The target is a 14-3-3 domain-containing protein from Euteleostomi.

Target sequence: MEKTKTELRDNCNDVLSLLEKFFIPNASQEESKVFYLKMKGDYYCYLTEVTAGDDKKGIMDQSQQAYQEAFEISKKEMQPTYPIRLGLALNFSVFY

Starting nanobody, numbered sequentially along the chain: QVQLQESGGGLVQAGGSLRLSCAASGNISSDTAMGWYRQAPGKERELVASIYPGDLPYYADSVKGRFTISRDNAKNTVYLQMNSLKPEDTAVYYCAAASSSRALLIVIHPELIDYWGQGTQVTVSS

Predicted structure:
Amino acid sequence: MEKTKTELRDNCNDVLSLLEKFFIPNASQEESKVFYLKMKGDYYCYLTEVTAGDDKKGIMDQSQQAYQEAFEISKKEMQPTYPIRLGLALNFSVFY
Amino acid sequence: QVQLQESGGGLVQAGGSLRLSCAASGNISSDTAMGWYRQAPGKERELVASIYPGDLPYYADSVKGRFTISRDNAKNTVYLQMNSLKPEDTAVYYCAAASSSRALLIVIHPELIDYWGQGTQVTVSS
């Protein structure tokens, strides 16, 4: 169990690093950018599950910012009922 | 569920070329990443190349410039063009797929990938 938390933290950080340094900057299509920004939000959420209390808030803020950006792009590019947009709306509502 | 079928492996002399194909069937969508891993005898499975939503390719350093990954979304098929082959490229090549939030696991954590093909042998003689 404790070994799993360390592995999950490392996995989250590896994914987040790749999103930030490669996938988000190179996503030329708006739909692809929404996909990667939602993933960034998701992985920050996962990271809060394995992070000690004082650091959680900053990580939650990063998750919210990623979801917010993805949601704003999705409103321009996608129908309200498109599955990824519905998932963004649900994930984003956790912060309100 | 997703089913993956590799083809195109074989025996080739060093300096030669091969093209691998992996046809995917089942529940495949535009948010599916696909890629190639390989395993040489006595070694661990290692990433070769992968392609992600938006047709973004990713290559291991050992194959960069020699191998090209591409995808035909209409046929749900990913291709690996392997040029300038070396004896060190000899391995069983496996196709892998992951969707949605799991897509980047192809490059990071192959142990967490749900869908693998059965593999195709590539042998490069000197």

All structures and binding outcomes here are computed predictions, with no experimental measurements behind them.

## Y52F

Problem: The binder's Y52, in CDR2, rests against target F23. Is predicted binding preserved in the Y52F mutant?

Solution: Preserved and improved, making this mutant the incumbent, the design on which the next substitution is made. F52 keeps the F23 contact, and this greasy spot probably suits a ring without a hydroxyl.

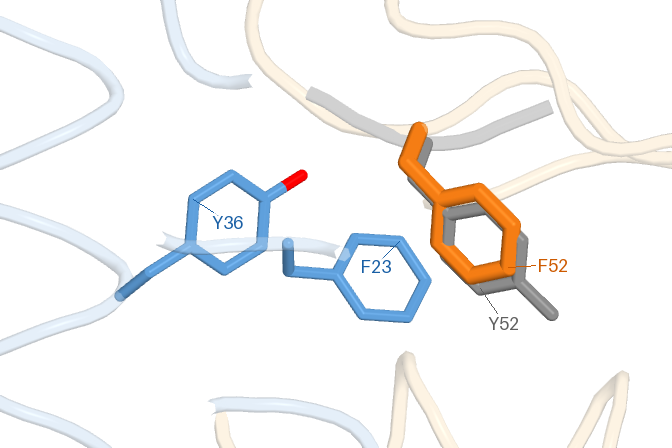
Y52F (old side chain gray, new orange) is shown with target F23 and Y36 (blue). Only one of the repeated predictions is pictured each time, with dashes for its possible hydrogen bonds; the text counts only contacts that most of the models share.

## L56W

Problem: CDR2's L56 touches target F22, F23 and N26. In the model, does L56W tighten or loosen the complex?

Solution: It loosens it greatly, so L56 stays. No reliable binding pose emerges, perhaps because tryptophan is too bulky here.

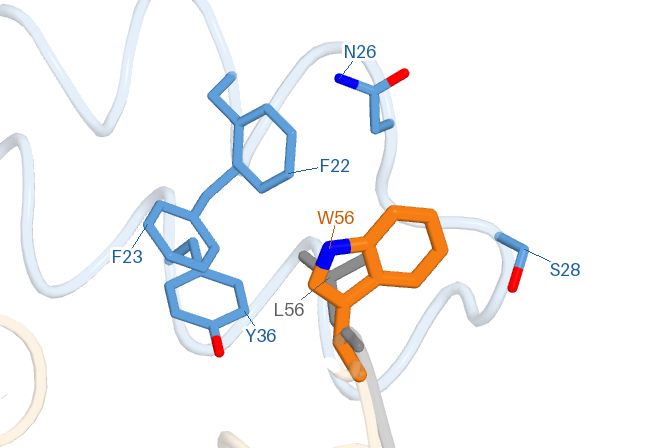
L56W is shown with target F22, F23 and N26.

## L112I

Problem: CDR3's L112 grazes target N11. Is L112I tolerated without loss of predicted affinity?

Solution: Yes, with little change, and the incumbent stands. I112 makes no consistent target contact, suggesting that the original touch matters little.

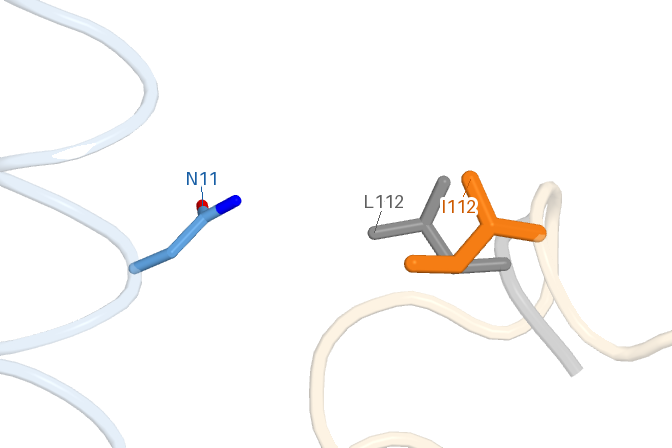
L112I is shown with target N11.

## D31N

Problem: CDR1's D31 lies against target F35. What happens to predicted binding with D31N?

Solution: It stays about level, and D31 is retained. The similarly sized asparagine also meets F35, so the charge seems unimportant.

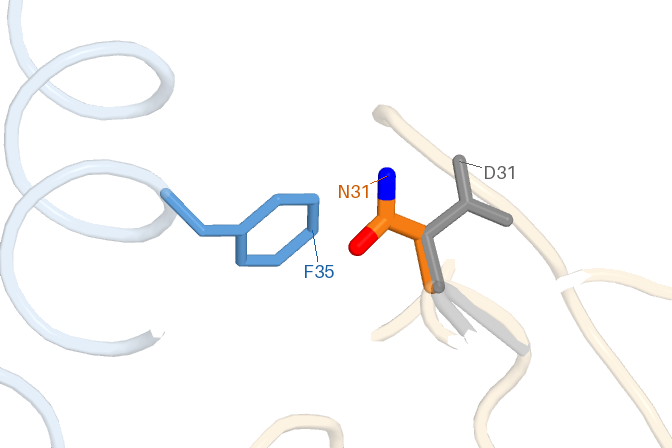
D31N is shown with target F35.

## F52G and S101A

Problem: The binder's F52 contacts target F23, and CDR3's S101 has a backbone hydrogen bond with target Y43. Is F52G with S101A a predicted improvement or regression?

Solution: A regression, and both are dropped. G52 only brushes target Y36 and A101 target M39, while binder D31 leaves F35. Binder Y58 now meets F23 and G54 gains a backbone hydrogen bond with target S32, apparently without compensating. Either substitution could be responsible.

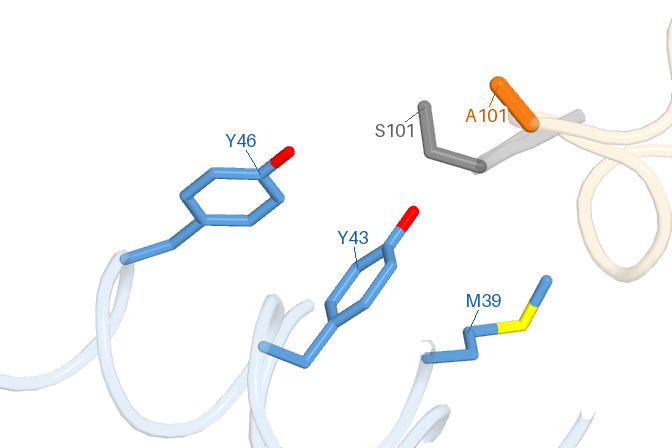
S101A is shown with target M39, Y43 and Y46.

## H109R

Problem: CDR3's H109 rests against target N11 and hydrogen-bonds to it. Does predicted binding hold up with H109R?

Solution: It holds and improves, giving a new incumbent. R109 keeps both interactions and adds a salt bridge to target D14, the likely source of the gain.

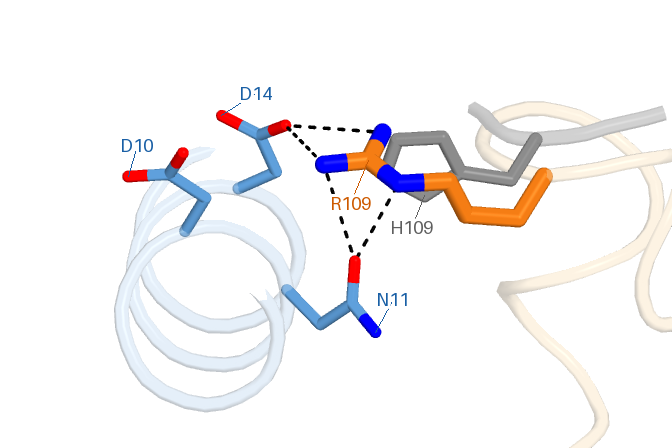
H109R is shown with target D10, N11 and D14.

## G54L

Problem: CDR2's G54 lightly touches target S32. Does G54L tighten or loosen the modelled complex?

Solution: It loosens it sharply and is discarded. The model finds no dependable pose; the loop may lack room for a side chain or need glycine's backbone freedom.

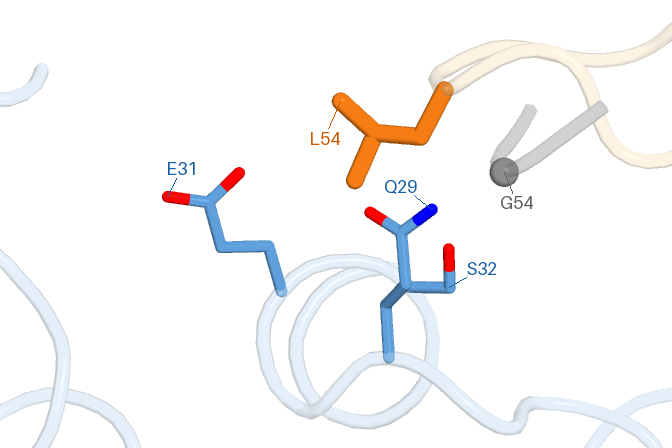
G54L is shown with target Q29, E31 and S32.

## F52Y and I108Y

Problem: The binder's F52 meets target F23, while CDR3's I108 sits against target D14, V15 and L18. Is F52Y with I108Y tolerated without loss of predicted affinity?

Solution: No, the predicted loss is large, and neither is kept. No convincing pose remains. The starting design accommodates Y52, which casts suspicion on the bulky Y108, although that substitution is not tested alone.

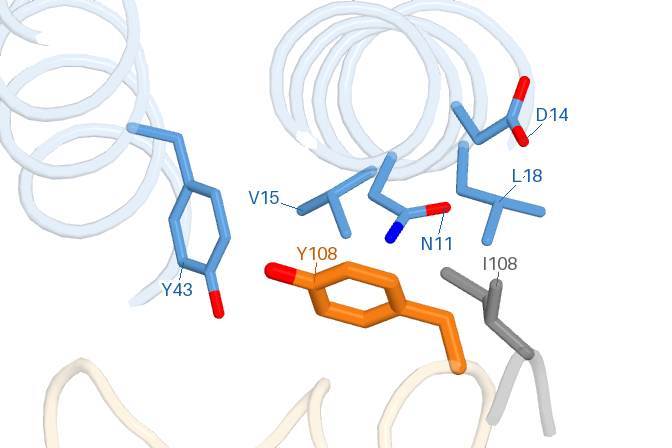
I108Y is shown with target N11, D14, V15, L18 and Y43.

## V107P

Problem: CDR3's V107 skims target L18. What becomes of predicted binding with V107P?

Solution: It falls steeply, so V107 remains. The complex has no trustworthy pose, possibly because proline's constrained backbone distorts the loop.

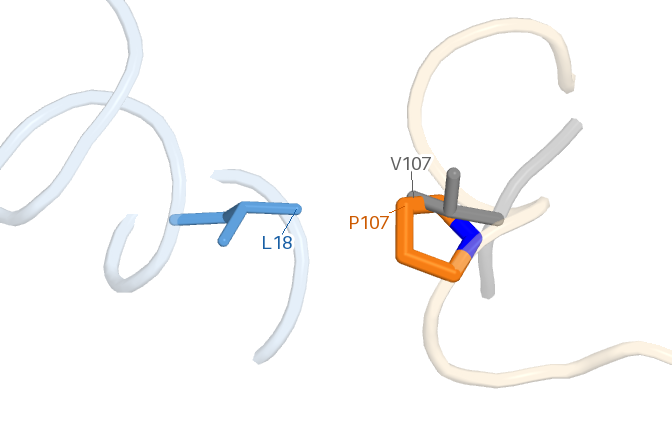
V107P is shown with target L18.

## I108V

Problem: The binder's I108 contacts target D14, V15 and L18. Is I108V a predicted step forward or back from the incumbent?

Solution: A step forward, and it is carried on. V108 retains only D14, while binder L104 gains contact with V15. The smaller side chain may let CDR3 settle more comfortably against this helix.

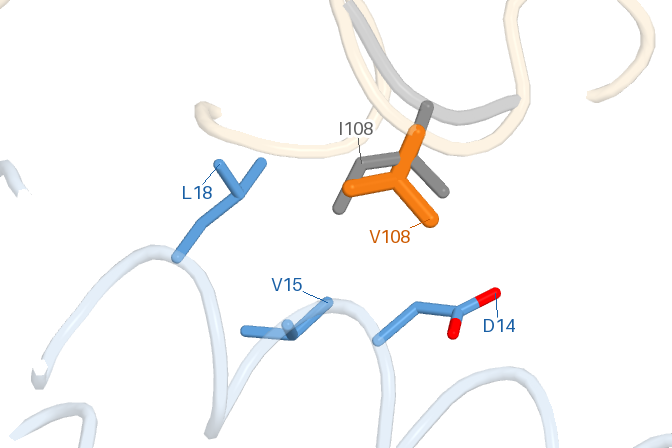
I108V is shown with target D14, V15 and L18.

## V107I and R109G

Problem: The binder's V107 now rests on target L18, while R109 hydrogen-bonds to target N11 and pairs with D14. Is predicted binding preserved under V107I with R109G?

Solution: Preserved and improved; the double mutant becomes the incumbent. I107 reaches both L18 and target F23, whereas G109 has no lasting target contact. Binder L56 trades target F22 and F23 for Y36, and binder L112 leaves target K3. Added hydrophobic packing may outweigh the lost salt bridge, but neither substitution can be credited alone.

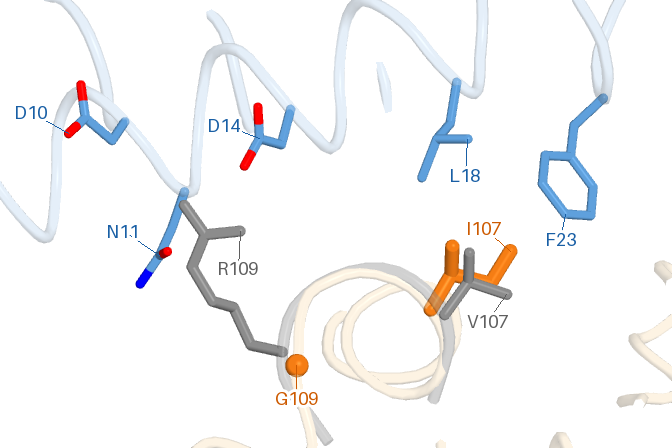
V107I and R109G are shown with target N11, D14, L18 and F23.

## F52L and P53N

Problem: The binder's F52 touches target F23; neighbouring P53 contacts target F35 and has a backbone hydrogen bond with Y36. Does F52L with P53N tighten or loosen the modelled complex?

Solution: It loosens it severely, and both are rejected. No reliable pose is found. Losing the aromatic ring, proline's rigidity or both could unsettle CDR2.

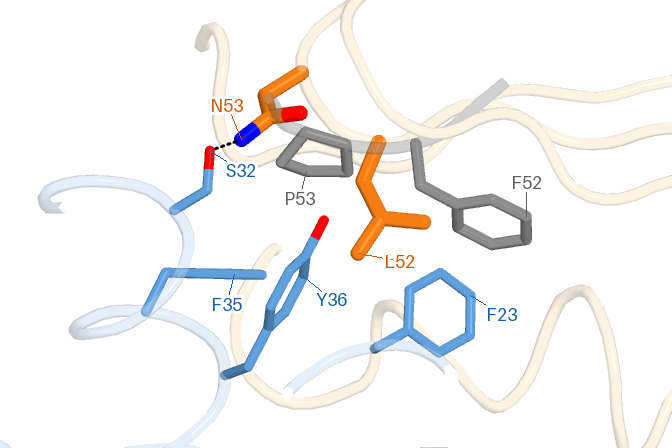
F52L and P53N are shown with target F23, S32, F35 and Y36.

## R102L

Problem: CDR3's R102 has only glancing contact with target Y43. Is R102L tolerated without loss of predicted affinity?

Solution: No, predicted affinity drops, and R102 stays. L102 brushes Y43 just as lightly, so the contacts do not explain the loss.

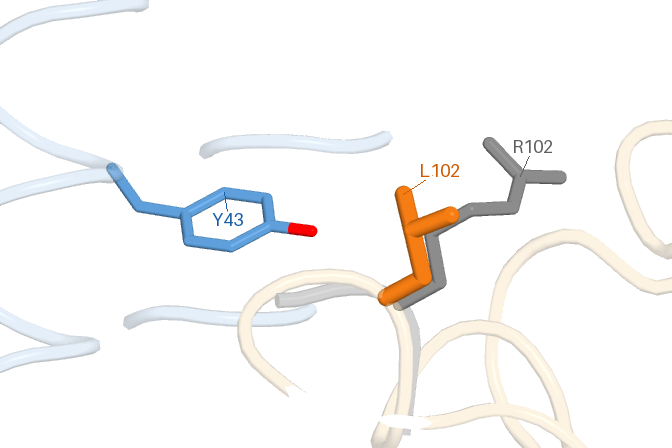
R102L is shown with target Y43.

## G54D

Problem: The binder's G54 just reaches target S32. What happens to predicted binding with G54D?

Solution: It decreases greatly, and glycine is kept. D54 contacts target S32 and Y36 and hydrogen-bonds to the latter, but binder P53 loses its own bond with Y36. Binder L56 shifts from Y36 to F22 and F23, and L112 gains target N11. Together with G54L, this suggests that a side chain here disturbs how CDR2 sits.

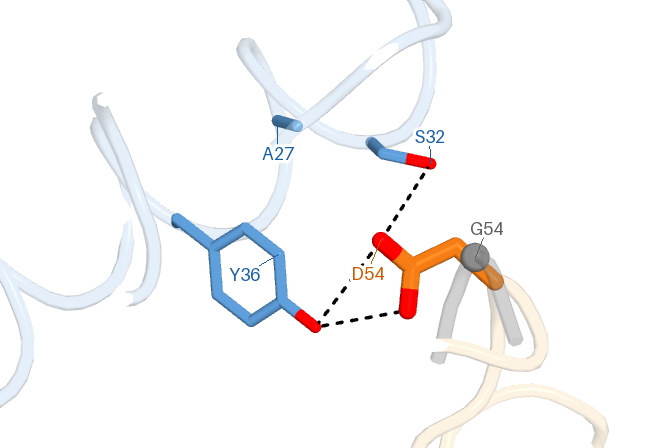
G54D is shown with target A27, S32 and Y36.

## L105F

Problem: CDR3's L105 grazes target V15 and Y43. Is L105F a predicted improvement or regression?

Solution: A regression, leaving the incumbent in place. F105 presses more fully against both residues, but binder Y58 loses target L18. The larger ring may nudge the binder out of position.

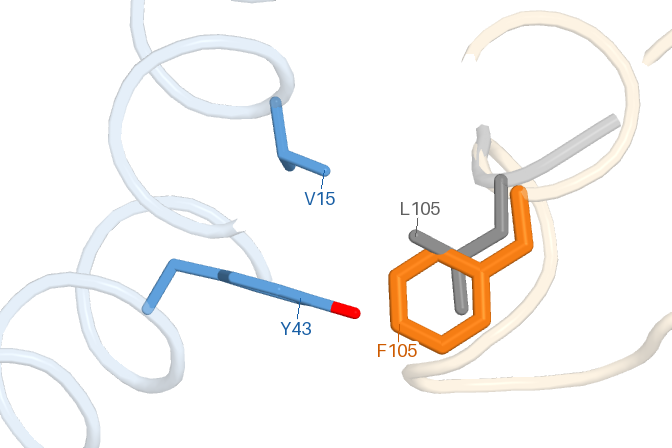
L105F is shown with target V15 and Y43.

## F52L

Problem: The binder's F52 lies against target F23. Is predicted binding preserved with F52L alone?

Solution: No, it is greatly reduced, and F52 stays. Again no credible pose emerges, so this substitution is damaging even without P53N. Branched leucine may fit poorly where a flat ring sits. Lost contact area cannot be the whole explanation, since the earlier G52 double mutant keeps a pose.

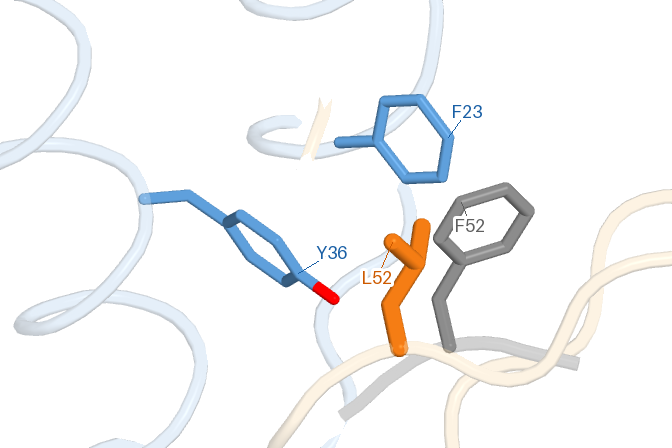
F52L is shown with target F23 and Y36.

## L112K

Problem: The binder's L112 lightly contacts target N11. In the model, does L112K tighten or loosen the complex?

Solution: It loosens it greatly and is not adopted. K112 lies against N11 and hydrogen-bonds to it, and binder L105 gains target V15, but binder L56 loses Y36 and Y58 loses L18. Since isoleucine is tolerated, a hydrophobic residue here may help hold CDR3 in shape.

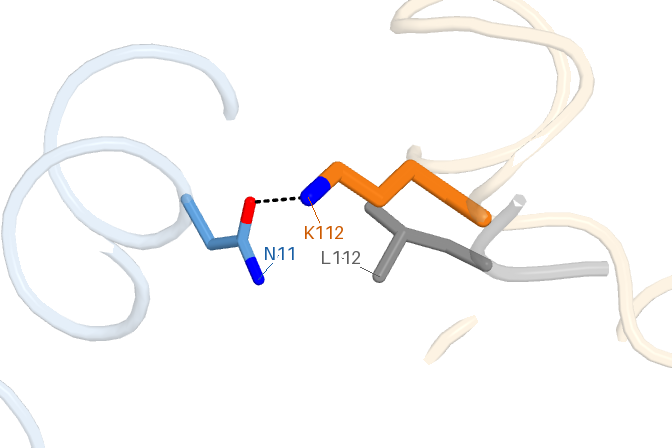
L112K is shown with target N11.

## The final design and the target's preferences

The best design is the incumbent reached with V107I and R109G. It differs from the start by Y52F, V107I, I108V and H109G, and has far better predicted binding and a confidently modelled interface.

Final sequence: QVQLQESGGGLVQAGGSLRLSCAASGNISSDTAMGWYRQAPGKERELVASIFPGDLPYYADSVKGRFTISRDNAKNTVYLQMNSLKPEDTAVYYCAAASSSRALLIIVGPELIDYWGQGTQVTVSS

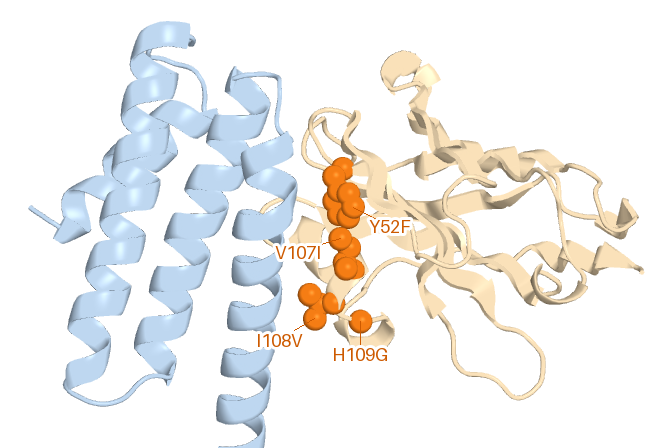
The final complex shows the target in pale blue, the binder in pale orange and the side chains changed from the start as orange spheres.

The predictions favor closely fitted hydrophobic side chains against the target's helices. In CDR3, L104 covers target V15, L19, F23, Y36 and M39, I107 meets L18 and F23, and the compact V108 rests on D14. S101 adds a backbone hydrogen bond with Y43.

In CDR2, the predictions favor phenylalanine at 52 against target F23, glycine at 54, and leucine at 56 against N26 and Y36. P53 contacts F35 and has a backbone hydrogen bond with Y36, while Y58 covers L18 and F22. CDR1's position 31 accepts aspartate or asparagine beside F35. Arginine beats histidine at 109, but its salt bridge is dispensable when G109 accompanies I107.

The predictions disfavor leucine at binder positions 52 and 102, leucine or aspartate at 54, proline at 107, lysine at 112, and larger aromatics at 56, 105 and probably 108. Extra contacts at one position can accompany weaker predicted binding when contacts elsewhere are lost.